# Side-chain substitutions in a minibinder against an RT0821/Lpp0805 family surface protein from *Cupriavidus*

Target sequence: MTSRNLLTALALCATLSGVTTPVDAYFEHPLSGTVIGSMNKTEKDELLRAVNGVLDDGADRTAVPWSYPATGSRTEIKGKLTPIKSTTDQGQSCRQLNIRLQRAQKSGNWTGWFCKQSDGRWLSRKVPN

Starting minibinder: DIEEDKEFLRIIEENDEYTYDFRLYLDEEKKQIIVRAYIYSDDGVEIYEDTFDTLEEFFESFA

Computed backbone of the complex, before any changes:
Amino acid sequence: MTSRNLLTALALCATLSGVTTPVDAYFEHPLSGTVIGSMNKTEKDELLRAVNGVLDDGADRTAVPWSYPATGSRTEIKGKLTPIKSTTDQGQSCRQLNIRLQRAQKSGNWTGWFCKQSDGRWLSRKVPN
Amino acid sequence: DIEEDKEFLRIIEENDEYTYDFRLYLDEEKKQIIVRAYIYSDDGVEIYEDTFDTLEEFFESFA
Repeated sequence: MTSRNLLTALALCATLSGVTTPVDAYFEHPLSGTVIGSMNKTEKDELLRAVNGVLDDGADRTAVPWSYPATGSRTEIKGKLTPIKSTTDQGQSCRQLNIRLQRAQKSGNWTGWFCKQSDGRWLSRKVPN
Repeated sequence: DIEEDKEFLRIIEENDEYTYDFRLYLDEEKKQIIVRAYIYSDDGVEIYEDTFDTLEEFFESFA
């Protein structure tokens, strides 16, 4: 049984108490190789803004191109945001969204369900089939 | 129904060295997100599991 994981180790380091080893940086390698792990806060915020716009206004089965330009040493991010299907679940409007991302030699393919809350926010949760 | 596919979000990422498969599940009783991560390389697969309170917390763990 091999149960050590990078996510748990990172969380423990963030709440350090009584153990003073400087482990903050050791987590970086395997996850920095993903598109999402390469993104800074501004890049993530802009993607989230685009996701919310497509969930609000995008047509099912219609890909919406999205991109974030290269800046300095940071390479461009290209994406396509595609609502796949829409339904009502527990009285909420719910949509399945596919997100395809490319940055340099990294690619991402995300698929998930989001449901609109009474305050207008989209919450990611499962929708029974 | 025996089917266990209850993930609400699946994230597949690839680069020259690794393929990452993150499967995100809701624990509705605890109001937490359970992430199971499979990371594939030429040397095999590493499996990780962790929990987060929000999706934003999970995305920030990649920093």

All structures and binding effects described here were computed, and would need experiments to confirm them.

## 1. N15S

The predicted outcome of N15S was a loss in target engagement. On the binder's first strand, N15 had hydrogen-bonded to the backbone of target G33 and packed against target K106. Serine only grazed this site, probably being too short to make the same bond. The starting sequence remained the working design.

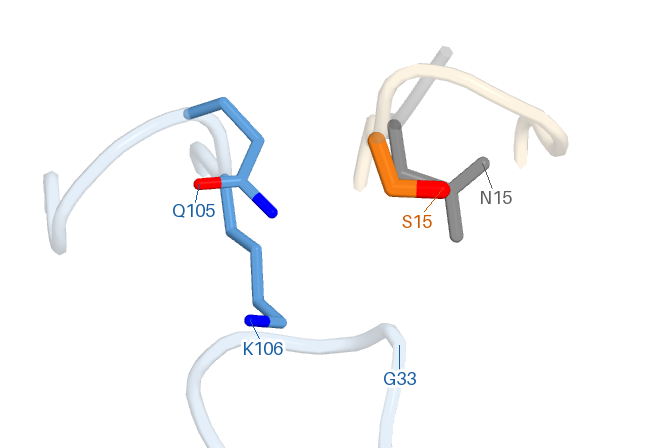
N15S beside target G33, Q105 and K106, with the old side chain gray, the new one orange and target residues blue. Dashes in these pictures mark polar contacts in a single prediction; the discussion ignores those that don't recur across predictions.

## 2. D16L

The D16L variant was predicted to bind far more weakly than the working design. D16, in the loop after the first strand, had rested against target Q105. With leucine there, no reliable complex emerged, a larger effect than this contact could explain. Aspartate was kept.

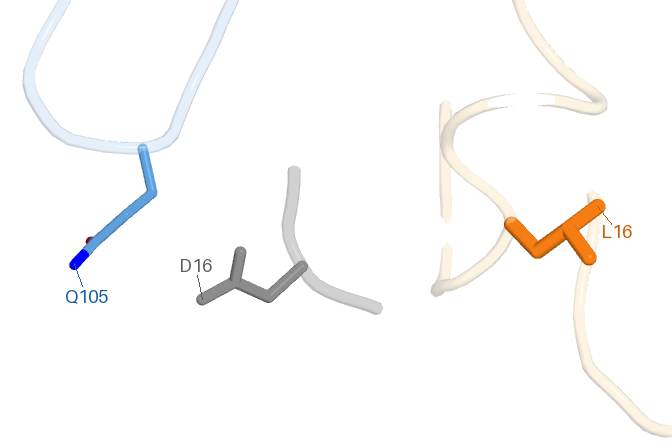
D16L near target Q105, with the variant overlaid on the earlier pose.

## 3. E13G

E13G was computed to be strongly affinity-reducing and was discarded. From the first strand, E13 had packed against target T34, V35 and G108 and hydrogen-bonded to W110 and the backbone of V35 and I36. The variant had no dependable pose. Exposed backbone amides at the start of a helix suit a carboxylate, so removing the side chain probably removed an anchor.

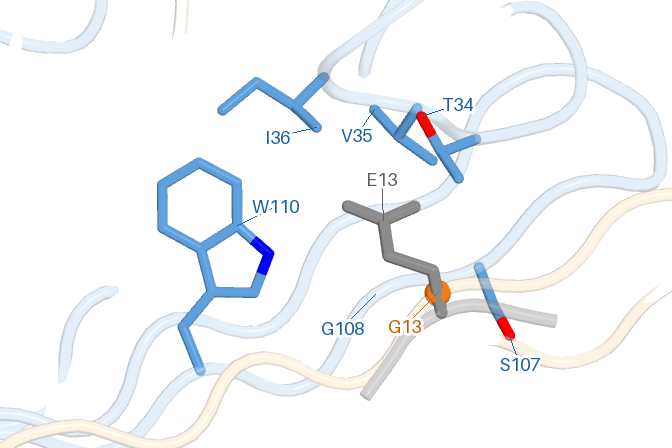
E13G overlaid on the earlier pose, among target T34, V35, I36, S107, G108 and W110.

## 4. Y20H

For Y20H, the modelled outcome was a large loss, and tyrosine was retained. Y20, on the second strand, had lain against target P30, L31, G33 and T34 and hydrogen-bonded to the P30 backbone. Histidine held no stable contact, and the binder shifted, bringing its D50 against target F27. The smaller, more polar ring probably could not cover this loop as tyrosine had.

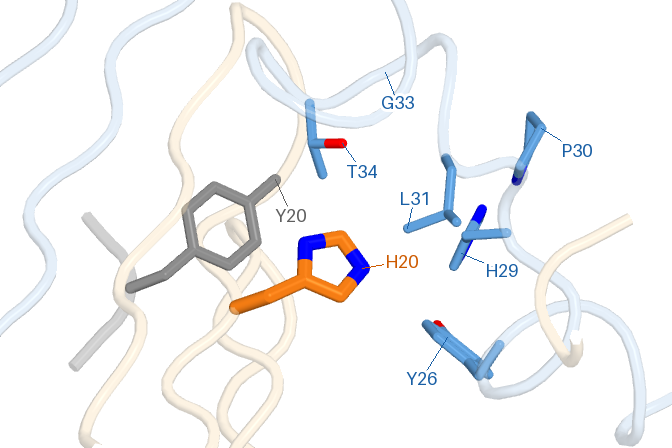
Y20H with target Y26, H29, P30, L31, G33 and T34.

## 5. F22H

The F22H variant was a weaker predicted binder and was not adopted. F22, also on the second strand, had packed against target L31. Histidine met target Y26 instead, and binder E13 lost its hydrogen bond to target W110. A nonpolar ring appeared the better partner for the leucine.

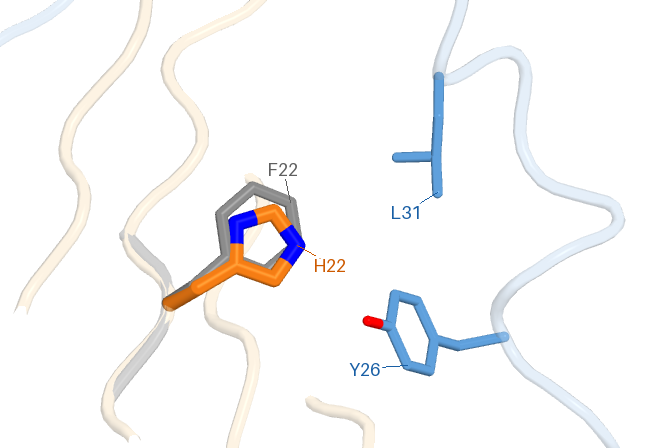
F22H near target Y26 and L31, with the old binder overlaid on the new pose.

## 6. D16P

D16P was predicted to be affinity-enhancing and entered the working design. Proline rested against target Q105 as aspartate had, so the contacts did not explain the gain. Losing the charge was an unlikely explanation on its own, since leucine had also removed it.

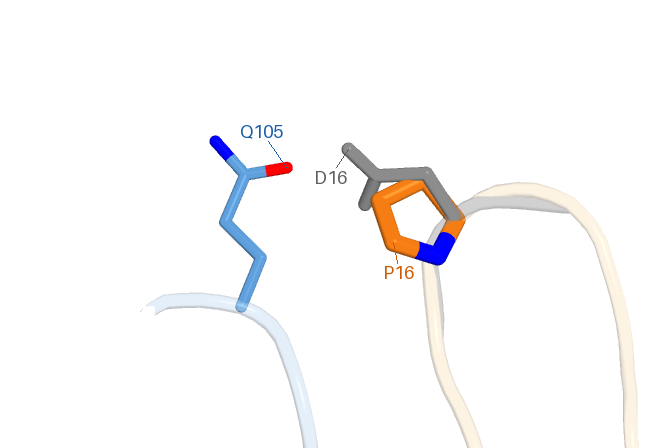
D16P beside target Q105.

## 7. Y20H+E28M+E46F

The computed outcome of Y20H+E28M+E46F was a large loss, and the variant was dropped. Binder Y20 had covered target L31, G33 and T34 and bonded to the P30 backbone. Binder E28, in a loop, had only brushed target K126, while E46, on the fourth strand, had hydrogen-bonded to target H29 near the like charge of the target's own E28. No credible pose remained. Y20H had been damaging alone and might have sufficed, leaving the other substitutions' effects unknown.

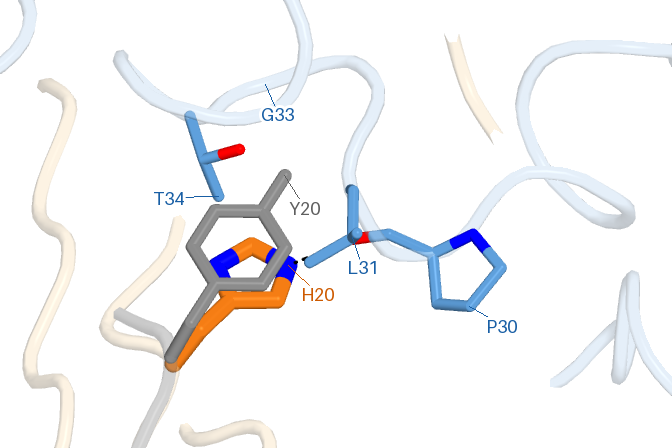
Y20H with target P30, L31, G33 and T34.

## 8. E13H

The E13H variant was expected to bind far more weakly than the working design, which kept glutamate. E13 had fitted among target T34, V35, I36 and G108, bonding to the helix backbone and W110, whereas histidine gave no trustworthy pose. Together with E13G, this suggested that the site needed glutamate's reach and hydrogen-bond acceptors, and that bulk could not replace them.

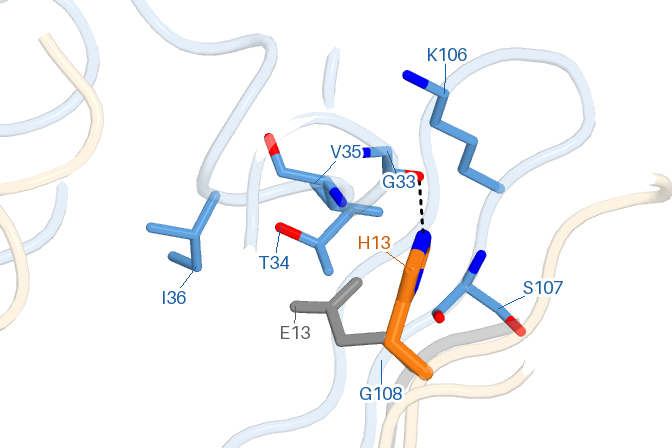
E13H among target G33 to I36 and K106 to G108.

## 9. E60D

E60D was modelled as essentially affinity-neutral and was not carried forward. E60, on the binder's helix, had scarcely reached target K44. The shorter aspartate made no lasting contact and the pose shifted, but there had apparently been little to lose.

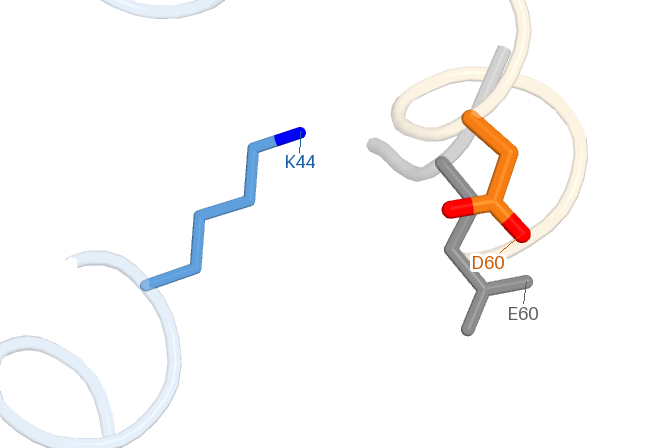
E60D near target K44.

## 10. F59I

The predicted outcome of F59I was an improvement, and it joined the working design. On the binder's helix, F59 had packed against target I36 and W110, with a backbone hydrogen bond to K44. Isoleucine packed against all of these residues, without that bond. As the pose shifted, binder L9 gained packing on target W110, while binder I11 lost its packing on target I36 and E13 its bond to that residue's backbone. The compact, branched side chain may have allowed a better overall fit to this hydrophobic patch.

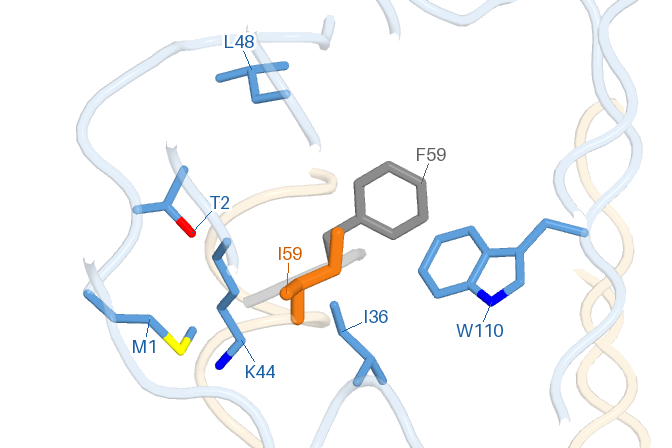
F59I with target I36, K44, L48 and W110, along with M1 and T2.

## 11. K6D+L26W+D50G

The K6D+L26W+D50G variant was a stronger predicted binder and became the working design. Binder K6, in a loop, had lain near the like charge of target K126, whereas aspartate packed against that lysine and formed a salt bridge. D50G, on the fourth strand, removed an acid close to target D24. L26W, on the second strand, gave up packing on target R125, and neither W26 nor G50 held a contact. The pose shifted, and binder Y48 gained packing on target F27. Relief of charge repulsion was a plausible cause, although no substitution was tested separately.

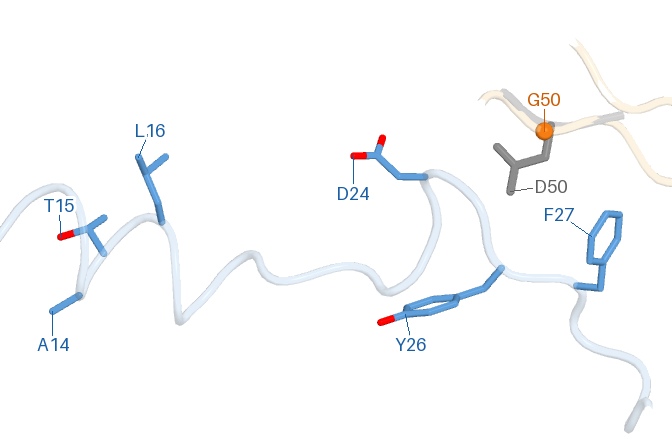
D50G with target D24, Y26 and F27, along with A14, T15 and L16.

## 12. P16R

P16R was computed to be about affinity-neutral, so proline stayed. Arginine rested against target Q105 just as proline had. In this background the loop apparently did not require proline's rigidity, and the differences among residues tried here remained unexplained.

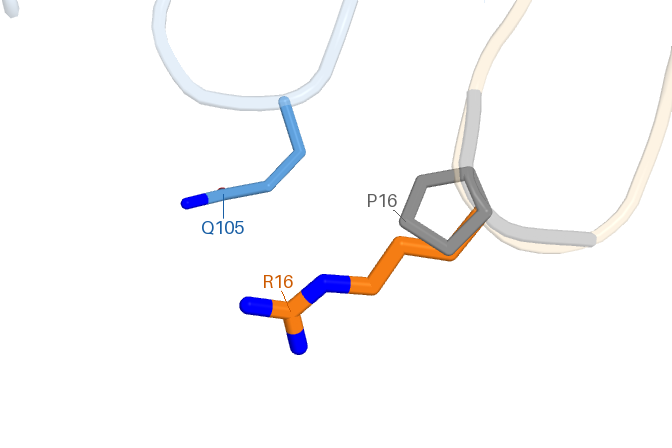
P16R beside target Q105.

## 13. E60D

In the updated working design, the predicted outcome of E60D was again no real change. Neither acid held a contact with the target, consistent with a peripheral helix position. Glutamate was kept.

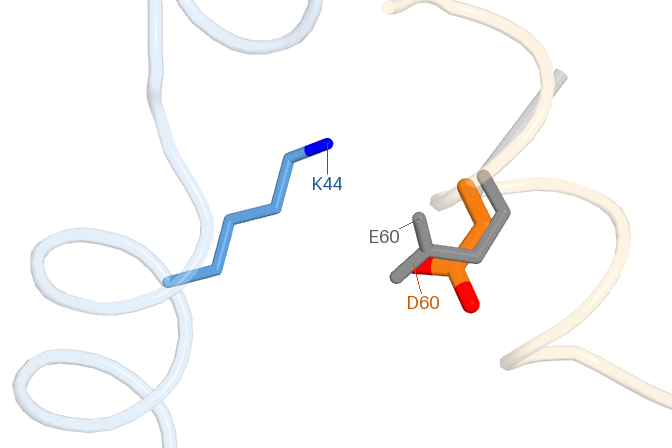
E60D and target K44.

## 14. F52Y

The F52Y variant was much like the working design in predicted binding and was not adopted. Neither ring engaged the target from this fourth-strand position, which probably left the added hydroxyl little to contribute. Binder L9 gained packing on target G112, and binder F22 on target L31, without evident benefit.

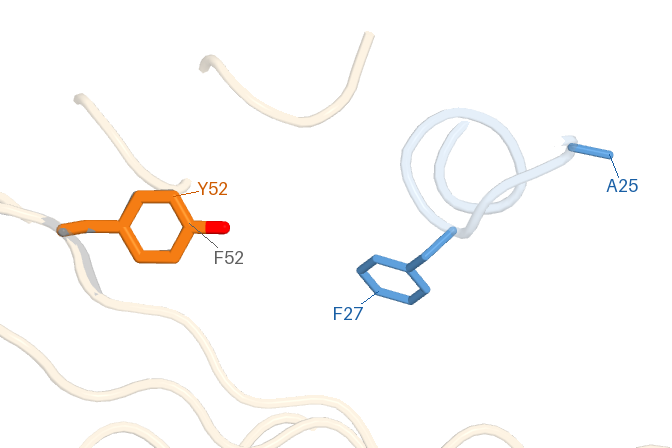
F52Y with target A25 and F27.

## 15. N15S

Revisited in this background, N15S was predicted to be strongly affinity-reducing, and asparagine stayed. The hydrogen bond to the backbone of target G33 was again lost, serine only skimmed G33, Q105 and K106, and the pose shifted. Since N15 no longer packed on K106 beforehand, the hydrogen bond was the likelier common cause of both losses.

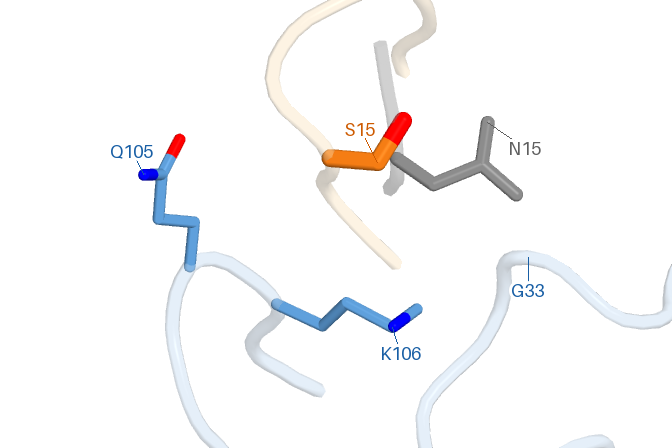
N15S beside target G33, Q105 and K106.

## 16. F8L+I12K+F52I

The modelled outcome of F8L+I12K+F52I was a loss, and the variant was set aside. On the first strand, L8 and K12 preserved the backbone bonds to target W113 and N109, respectively. Leucine still packed on target R125 and K126 but lost phenylalanine's contact with S124. Binder position 52 remained out of contact, while binder N15 gained packing on target K106 and D6 lost its packing on target K126. Reduced coverage at position 8 or a less stable binder sheet might have contributed, but the substitutions could not be separated.

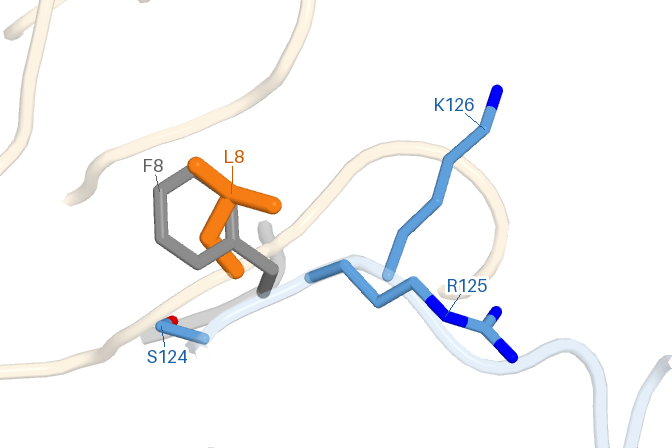
F8L against target S124, R125 and K126.

## 17. I2L+E14K+E57D

The I2L+E14K+E57D variant was about equal to the working design in predicted binding and was not retained. Binder positions 2, in a loop, and 57, in the helix, had no persistent target contact before or after. First-strand residue 14 bonded to target S107 through its backbone, which probably explained why a charge reversal was tolerated. Binder D6 again lost its packing on target K126, suggesting that this packing was dispensable.

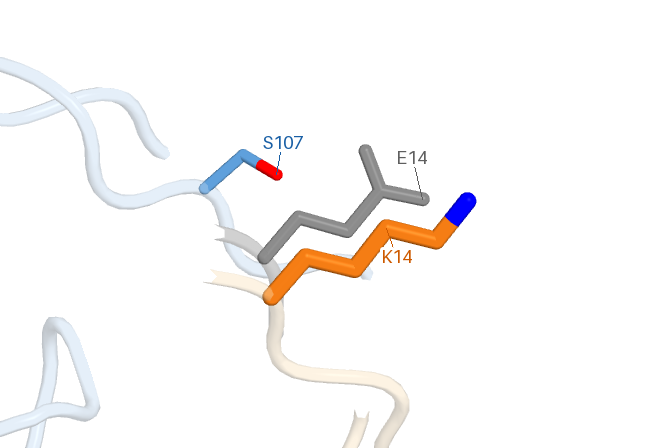
E14K beside target S107.

## The resulting design

The best design carried K6D+D16P+L26W+D50G+F59I. It was predicted to bind far better than the starting sequence, with a confidently modelled interface.

Final sequence: DIEEDDEFLRIIEENPEYTYDFRLYWDEEKKQIIVRAYIYSDDGVEIYEGTFDTLEEFIESFA

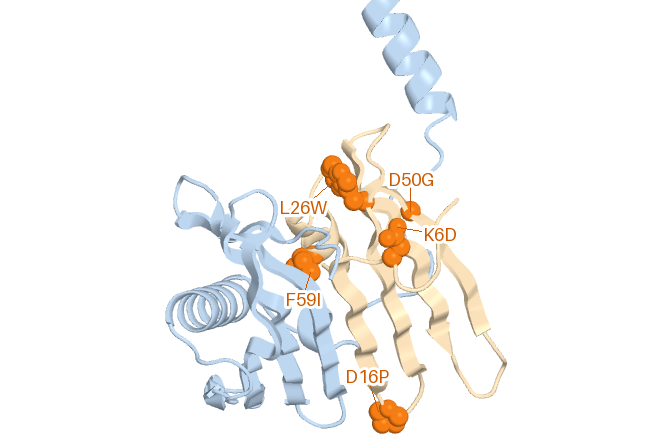
The final complex, with the target pale blue, the binder pale orange and side chains differing from the start as orange spheres.

## What the target favored

The predictions favored a binder strand paired with the target's own, through backbone bonds from binder positions 8, 10, 12 and 14 to target W113, T111, N109 and S107. The clearest side-chain preferences were glutamate at 13, bonding to target W110 and the start of the helix at V35; asparagine at 15, reaching the target G33 backbone; and tyrosine at 20, covering the target loop around L31.

Nonpolar packing supported these anchors. Binder L9, I11 and I59 met target W110, with isoleucine preferred to phenylalanine at 59, and binder F62 covered target L31 and I36. Binder Y18, Y48 and F58 lay against target H29 or F27, although these positions were never varied. An acid facing target K126, no acid beside target D24, and phenylalanine at binder position 8 were favored only on the evidence of combined substitutions.

The predictions argued against shortening binder N15, placing glycine or histidine at 13, histidine at 20 or 22, or leucine at 16, where proline and arginine both served. Conservative substitutions at the peripheral binder positions 52 and 60 made little predicted difference.